A phenylalanine lies exposed on a strand of the bacterial cell shape protein CcmA, near a helix bearing a methionine and a tyrosine. This is the site approached by the nanobody studied here. All structures are computed, and every effect on binding is a judgement drawn from the modelled interface, not a measurement.

The target sequence is: MAKNEVVPQINEVNRIAGGTELRGTLITTSDIRIDGFFEGKIQTRGKVVIGENAQFIGDLFCGSADIWGKMEGNLVTGHQAGFKSKAKFEGALQCNRISIEEGAHFNGTCRMITEAEYAEMIEKYNSSARKTK

The starting nanobody is: EVQLVESGGGLVQAGGFLRLSCELRGSTFRASTMAWFRQAPGKEREFVAGMNLETDYAEFVKGRFTISRDNAKSTVYLQMSSLKPEDTAIYFCARWQFSVLSTDEEDYDYWGRGTQVTVSS

Here is the predicted structure of the unmutated complex.
């Protein structure tokens, strides 16, 4: 009897629709599109898009990011972070490559990191899980 | 330039109370993890309480200390009650830019200068 092999879906995307408010932690390997409100922690190897009418607050670790809307907090990318002309960013950016379109609001700090540093930051972030006695 | 400005320490009798304050300047407060550590003479620095969207307390202060914050003032507080002589220590405010609670002092990127709390018997 032959085993059935599951073929990954080509365009797997986790999408937070407009009008949605979500607070928590999202850990995935897929791309993510946020068109609503998200507060918390996201970790993915994929690309994250913060839509023009969306807001993200918290920690975002991803392969690459495109910010069209509002973000406050920490953005850490292994590759590119892009800020479109209507983006409003406040916080800290650590990325391998950066692109900022004319008109974007960027209020904060930026540190350029290597892919190796990105991997180290993820390890530290994950290993810093809360410890209680 | 990130700075932590502490206040509220002092001398108090056992059973008393104090409120410590720590203001974060020069960085995003709401998405940060704020924590209090303490160091008694001759001892290692130890976690007391921490906060982001969640809170955590060291077992030895549960029920006596309360951590809270005011986002508008970029300030975290430690309300200390039922104080004991063994609570005597230098209390440090610490901040980590990420929203992950940690009891490991090495995870924190900025530290205040500390404020002395002395509890007499």
């Amino acid at each position: 009897m032959a085993k059935n092999e599951v073929v990954p879906q080509i365009n797997e995307v986790n999408r937070i629709a407009g009008g949605t408010e979500l607070r928590g932690t999202l850990i995935t390997t897929s791309d993510i599109r946020i068109d609503g409100f998200f507060e918390g922690k996201i970790q993915t190897r994929g690309k994250v898009v913060i839509g023009e009418n969306a807001q993200f607050i918290g920690d975002l670790f991803c392969g690459s990011a495109d910010i069209w809307g509002k973000m406050e907090g920490n953005l850490v990318t292994g590759h590119q972070a892009g800020f479109k002309s209507k983006a409003k960013f406040e916080g800290a950016l650590q990325c391998n490559r950066i692109s900022i379109e004319e008109g974007a609001h960027f209020n904060g700090t930026c540190r350029m990191i290597t892919e190796a540093e990105y991997a180290e930051m993820i390890e530290k972030y994950n290993s810093s899980a809360r410890k209680t006695k | 330039e990130v700075q932590l400005v502490e206040s509220g320490g002092g001398l108090v009798q056992a059973g008393g109370f104090l409120r410590l304050s720590c203001e974060l300047r020069g960085s995003t407060f709401r998405a940060s993890t704020m924590a209090w550590f303490r160091q008694a003479p001759g001892k290692e620095r130890e976690f007391v309480a921490g906060m982001n969207l969640e809170t955590d307390y060291a077992e030895f202060v549960k029920g006596r200390f309360t951590i809270s914050r005011d986002n508008a003032k970029s300030t975290v507080y430690l309300q200390m009650s039922s104080l004991k002589p063994e609570d005597t220590a230098i209390y440090f405010c610490a901040r980590w830019q990420f929203s992950v609670l940690s009891t490991d002092e090495e995870d924190y990127d900025y530290w205040g200068r500390g404020t002395q709390v002395t509890v007499s018997s």

Numbering runs sequentially along each chain and follows no antibody scheme. Each step alters the template, meaning the best design so far. Replacements are always in the binder, whose recognition loops are called CDR1, CDR2 and CDR3.

## Step 1: Positions 53 and 98

What happens when Leu53Met in CDR2 is paired with Phe98Leu in CDR3?

Predicted affinity is lower. In the template, Leu53 rests against the target's Glu39, while Phe98 fills a pocket lined by the target's Asp59, Phe61, Asn74, Val76, Met121 and Tyr125. The variant cannot be placed reliably. Leucine is smaller and has no ring, so it may fill the pocket poorly, but Met53 could also contribute.

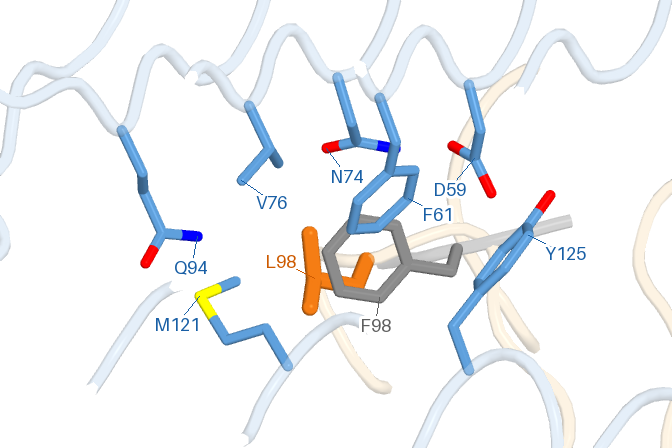
Phe98Leu beside the target's Phe61, Met121 and Tyr125, with the old side chain gray, the new one orange and target residues blue. Each close-up shows one of several predicted models, with close polar atoms joined by dashes; a bond that most other predictions lack is treated as absent in the text.

## Step 2: Positions 53 and 99

How do Leu53Trp and the CDR3 replacement Ser99Ala fare together?

Computed binding is about the same, so the template stays. Trp53 lies against the target's Gly40 and Lys41 instead of Glu39. Ala99 keeps the backbone hydrogen bonds that serine makes to the target's Lys41 and Asp59, which suggests that the serine hydroxyl is dispensable.

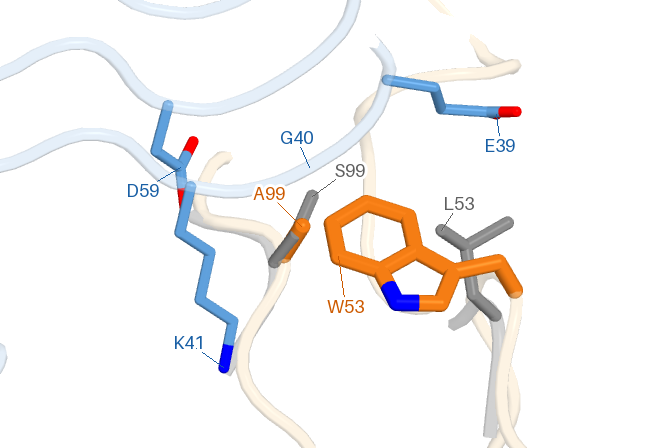
Ser99Ala and Leu53Trp with the target's Glu39, Gly40, Lys41 and Asp59.

## Step 3: Position 103

What does Thr103Glu do in CDR3?

It leaves predicted affinity essentially unchanged and is not kept. Thr103 only grazes the target's Lys131 and Thr132. Glutamate could in principle pair with that lysine, but it forms no lasting contact.

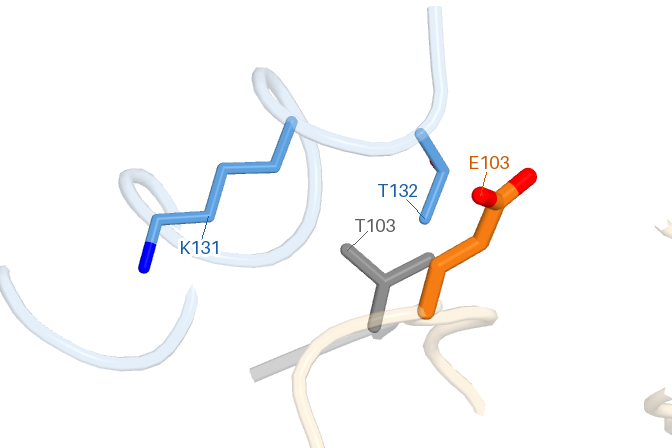
Thr103Glu near the target's Lys131 and Thr132.

## Step 4: Position 98

How does the complex respond to Phe98Asp?

This replacement is predicted to destabilize it, and no dependable binding arrangement emerges. Aspartate puts a short, charged group where a ring meets the target's Phe61, Val76, Met121 and Tyr125. Lost nonpolar contact and repulsion from the target's Asp59 are both plausible causes.

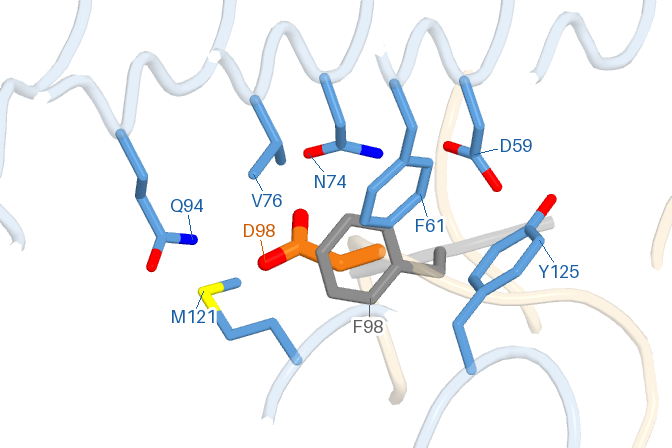
Phe98Asp, laid onto the template's pose, with the target's Asp59, Phe61 and Tyr125.

## Step 5: Positions 97 and 103

What follows from Gln97His with Thr103Ser, both in CDR3?

Computed binding hardly moves, and the template stands. His97 preserves the backbone hydrogen bond to the target's Asn74, while Ser103 makes no persistent contact. Elsewhere, the binder's Asp56 meets the target's Lys133, and the binder's Arg30 approaches the like-charged target residue Arg23.

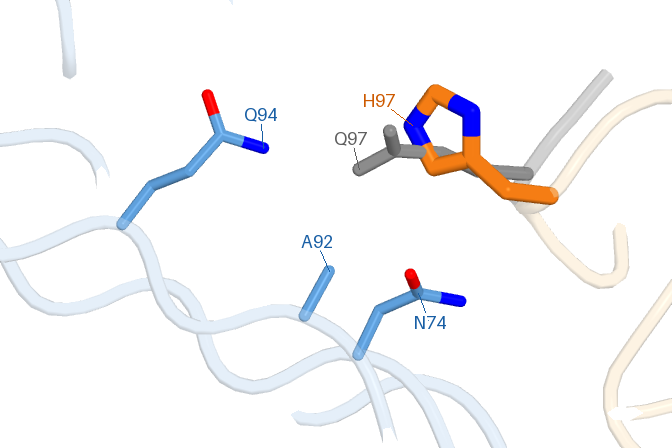
Gln97His with the target's Asn74, Ala92 and Gln94.

## Step 6: Position 97

And what about Gln97Phe?

The calculation disfavors it. Gln97 bonds to the target's Asn74 through the backbone, which phenylalanine could also do, yet the variant's position on the target becomes uncertain. The contacts do not explain this. Since histidine is tolerated, the site may prefer a polar side chain.

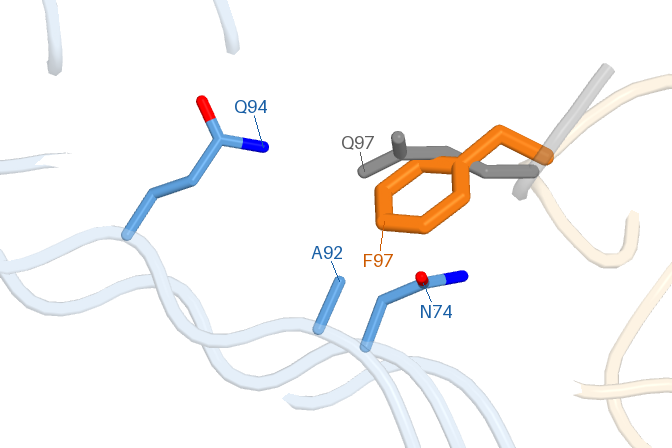
Gln97Phe with the target's Asn74, Ala92 and Gln94.

## Step 7: Positions 56 and 98

Where does Asp56Glu in CDR2, combined with Phe98His, lead?

Computed binding goes down, with no trustworthy model of the complex. Asp56 only brushes the target's Lys131 and Thr132, whereas Phe98 is central to the interface. Histidine's smaller, more polar ring is therefore the likelier cause, though the replacements are not tested apart.

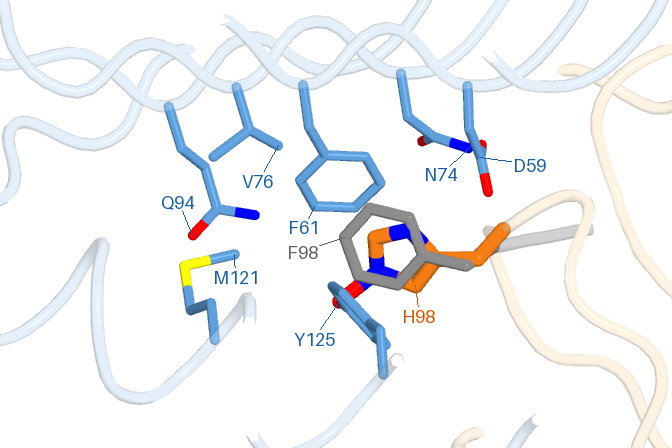
Phe98His with the target's Phe61, Val76, Met121 and Tyr125.

## Step 8: Positions 56 and 102

What is the effect of Asp56Asn with Ser102Lys in CDR3?

Predicted affinity is higher, and this variant becomes the template. Ser102 scarcely reaches the target's Ser128, but the longer lysine hydrogen-bonds to the backbone of the target's Lys124 and Ser127, with a further bond to Ser127. Asn56 has no stable contact, and the binder's Trp96 and Val100 lose their packing against Ser128.

Lysine's positive charge generally suits the exposed carbonyls near the end of a helix, which may explain the gain. Removing the charge at position 56 could matter too.

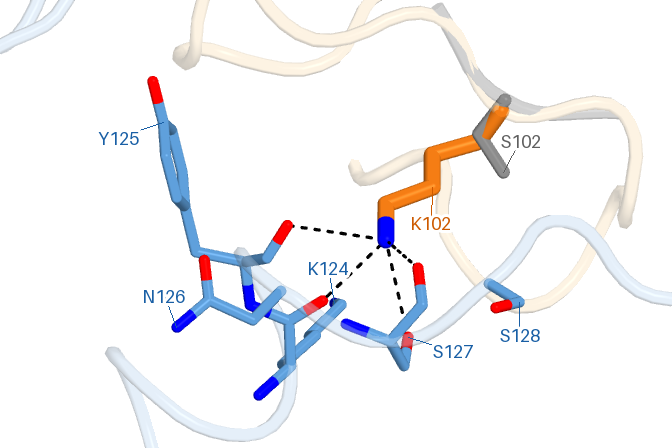
Ser102Lys beside the target's Lys124, Ser127 and Ser128.

## Step 9: Position 30

How does Arg30Ser in CDR1 affect the design?

Computed binding falls sharply. In the current template, Arg30 lies against the target's Ile57 and Glu72 and forms a salt bridge with the latter. Serine has neither the reach nor the charge for this, and the variant finds no convincing placement. Arg30 appears to be an anchor outside CDR3.

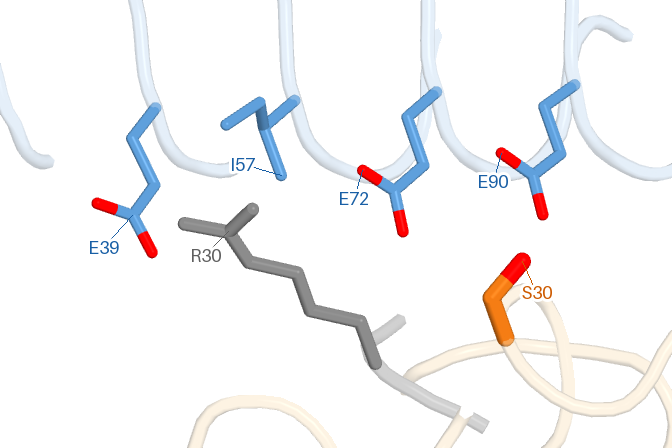
Arg30Ser with the target's Glu39, Ile57, Glu72 and Glu90.

## Step 10: Positions 102 and 107

What comes of Lys102Leu with Asp107Asn, both in CDR3?

The pair is predicted to destabilize the complex greatly, leaving its geometry unresolved. Leucine's side chain cannot make the hydrogen bonds that Lys102 offers the target's Lys124 and Ser127. Asp107 has only marginal contact with Lys124, but neutralizing it may remove a useful attraction, so the loss cannot be assigned to either replacement alone.

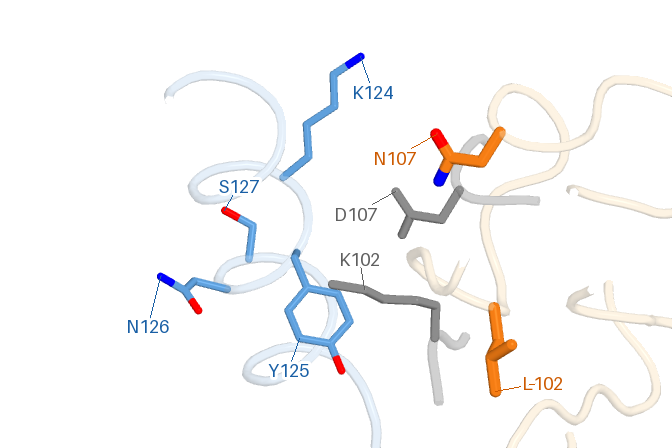
Lys102Leu and Asp107Asn near the target's Lys124, Tyr125 and Ser127.

## Step 11: Positions 98 and 100

How does the calculation treat Phe98Asn with its CDR3 neighbor Val100Trp?

It strongly disfavors them, and yields no reliable bound arrangement. Asparagine is small and polar for the pocket that Phe98 occupies. Val100 sits against the target's Lys41 and Tyr125, where tryptophan may be too bulky. Either or both could be responsible.

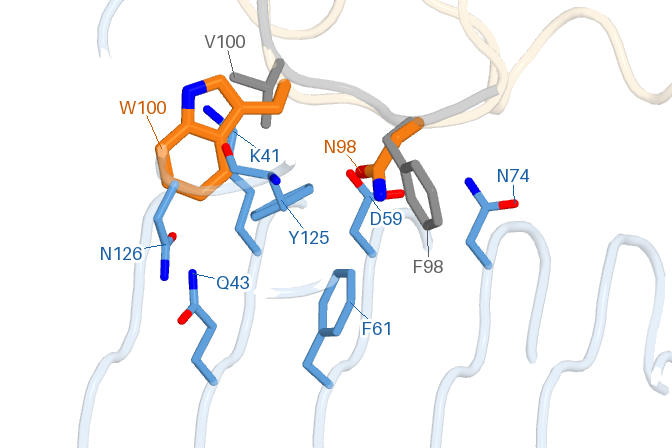
Phe98Asn and Val100Trp, laid onto the template's pose, with the target's Lys41, Phe61 and Tyr125.

## Step 12: Positions 99 and 103

What happens when Ser99Met accompanies Thr103Glu?

Computed binding goes up, and both replacements enter the template. Met99 keeps the backbone hydrogen bond to the target's Asp59 and loses the one to Lys41, but now lies across Gly40, Lys41, Gly58 and Asp59. Glycines leave an open surface that a flexible, nonpolar side chain can cover. Glu103 forms no lasting contact and is neutral by itself in step 3, so methionine is the more likely contributor.

The binder also shifts. Its framework Arg69 gains a salt bridge to the target's Glu39, Arg30 moves its packing from Glu72 to Glu39, and Thr28 reaches Glu90. Meanwhile, the binder's Trp96 and Phe98 lose contact with the target's Lys124 and Met121, respectively.

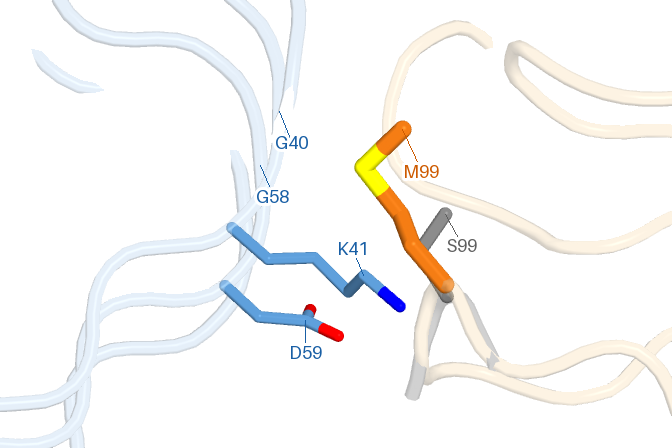
Ser99Met with the target's Gly40, Lys41, Gly58 and Asp59.

## Step 13: Positions 98 and 101

How does this template take Phe98Leu with Leu101Glu in CDR3?

Predicted affinity drops. Leu98 still touches the target's Asp59, Asn74 and Tyr125 but loses Phe61, suggesting that contact between the rings matters. Leu101 only skims the target's Ser128, and Glu101 finds no regular partner, though its charge may play a part. The binder's Arg30 also trades packing against the target's Glu39 for a backbone hydrogen bond to Glu72.

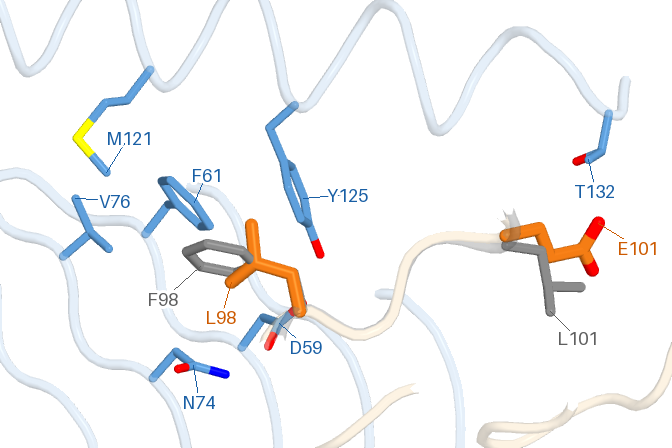
Phe98Leu and Leu101Glu with the target's Asp59, Phe61, Tyr125 and Thr132.

## Step 14: Position 98

What does Phe98Trp do?

It is predicted to stabilize the complex and is carried forward. Trp98 retains the target's Asp59, Phe61, Asn74 and Tyr125 as partners and also reaches Val76 and Met121, which phenylalanine misses in the shifted pose. The larger ring system probably fills the pocket more completely, consistent with the lower predictions for every variant carrying a smaller residue here. The binder's Ala31 also moves from the target's Gly58 to Glu72.

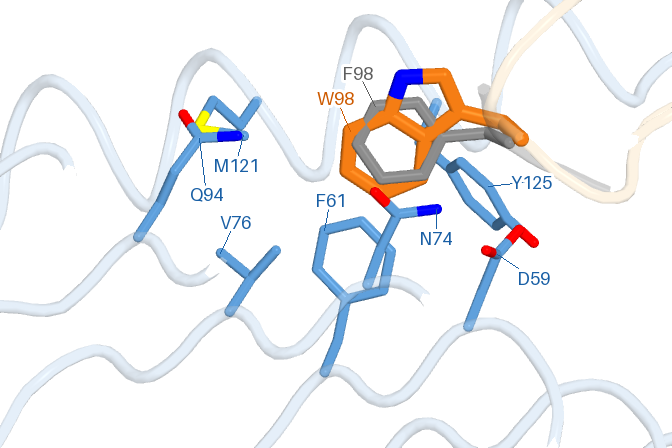
Phe98Trp with the target's Phe61, Val76, Met121 and Tyr125.

## Step 15: Position 53

What is the result of Leu53Trp on its own?

Computed binding decreases, so leucine stays. Leu53 rests against the target's Arg23 and Glu39, whereas tryptophan keeps Glu39 and exchanges Arg23 for Gly24 and Gly40. The binder's Gln97 also loses a hydrogen bond to the target's Asn74. Tryptophan is tolerated alongside Ser99Ala in step 2, so its cost may depend on the pose and neighboring residues.

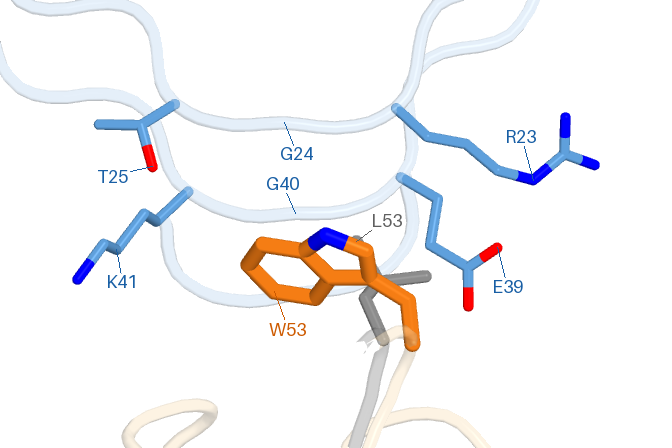
Leu53Trp with the target's Arg23, Gly24, Glu39 and Gly40.

## The resulting design

The best design is the template from step 14, carrying Asp56Asn, Phe98Trp, Ser99Met, Ser102Lys and Thr103Glu. Its predicted affinity is far higher than that of the starting nanobody, and its interface is modelled with confidence.

Its sequence is: EVQLVESGGGLVQAGGFLRLSCELRGSTFRASTMAWFRQAPGKEREFVAGMNLETNYAEFVKGRFTISRDNAKSTVYLQMSSLKPEDTAIYFCARWQWMVLKEDEEDYDYWGRGTQVTVSS

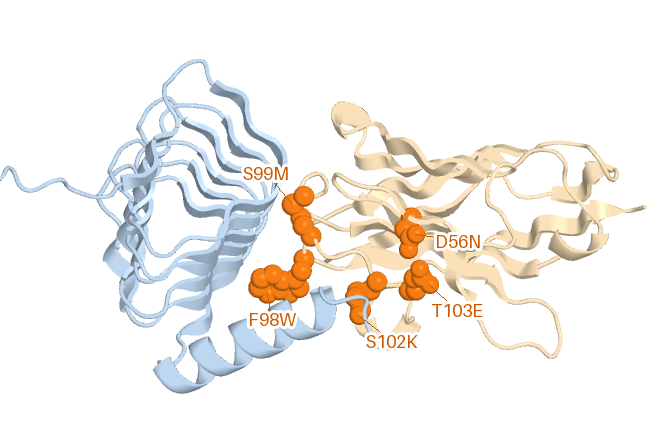
The final complex, with the target pale blue, the binder pale orange and side chains that differ from the start shown as orange spheres.

## What CcmA wants from a binder

The predictions favor a large aromatic residue at binder position 98, with tryptophan the best tried, in the pocket around the target's Phe61, Val76, Met121 and Tyr125. On either side, the binder's backbone bonds to the target's Asn74 and Asp59. A polar residue suits position 97, and methionine at 99 appears useful for covering the target's Gly40 and Gly58.

The calculations also favor arginine at position 30, facing the target's acidic Glu39 and Glu72, with the binder's Arg69 sharing Glu39. Lysine at 102 appears in the favored designs, although in the final model it rests against the target's Ser128 without its earlier hydrogen bonds. Position 103 seems permissive.

The choices to avoid, on these predictions, are smaller or polar residues at 98, serine at 30, phenylalanine at 97 and, in the final pose, tryptophan at 53. Tryptophan at 100, glutamate at 101, leucine at 102 and asparagine at 107 also deserve caution, though each is disfavored only in combination with another replacement.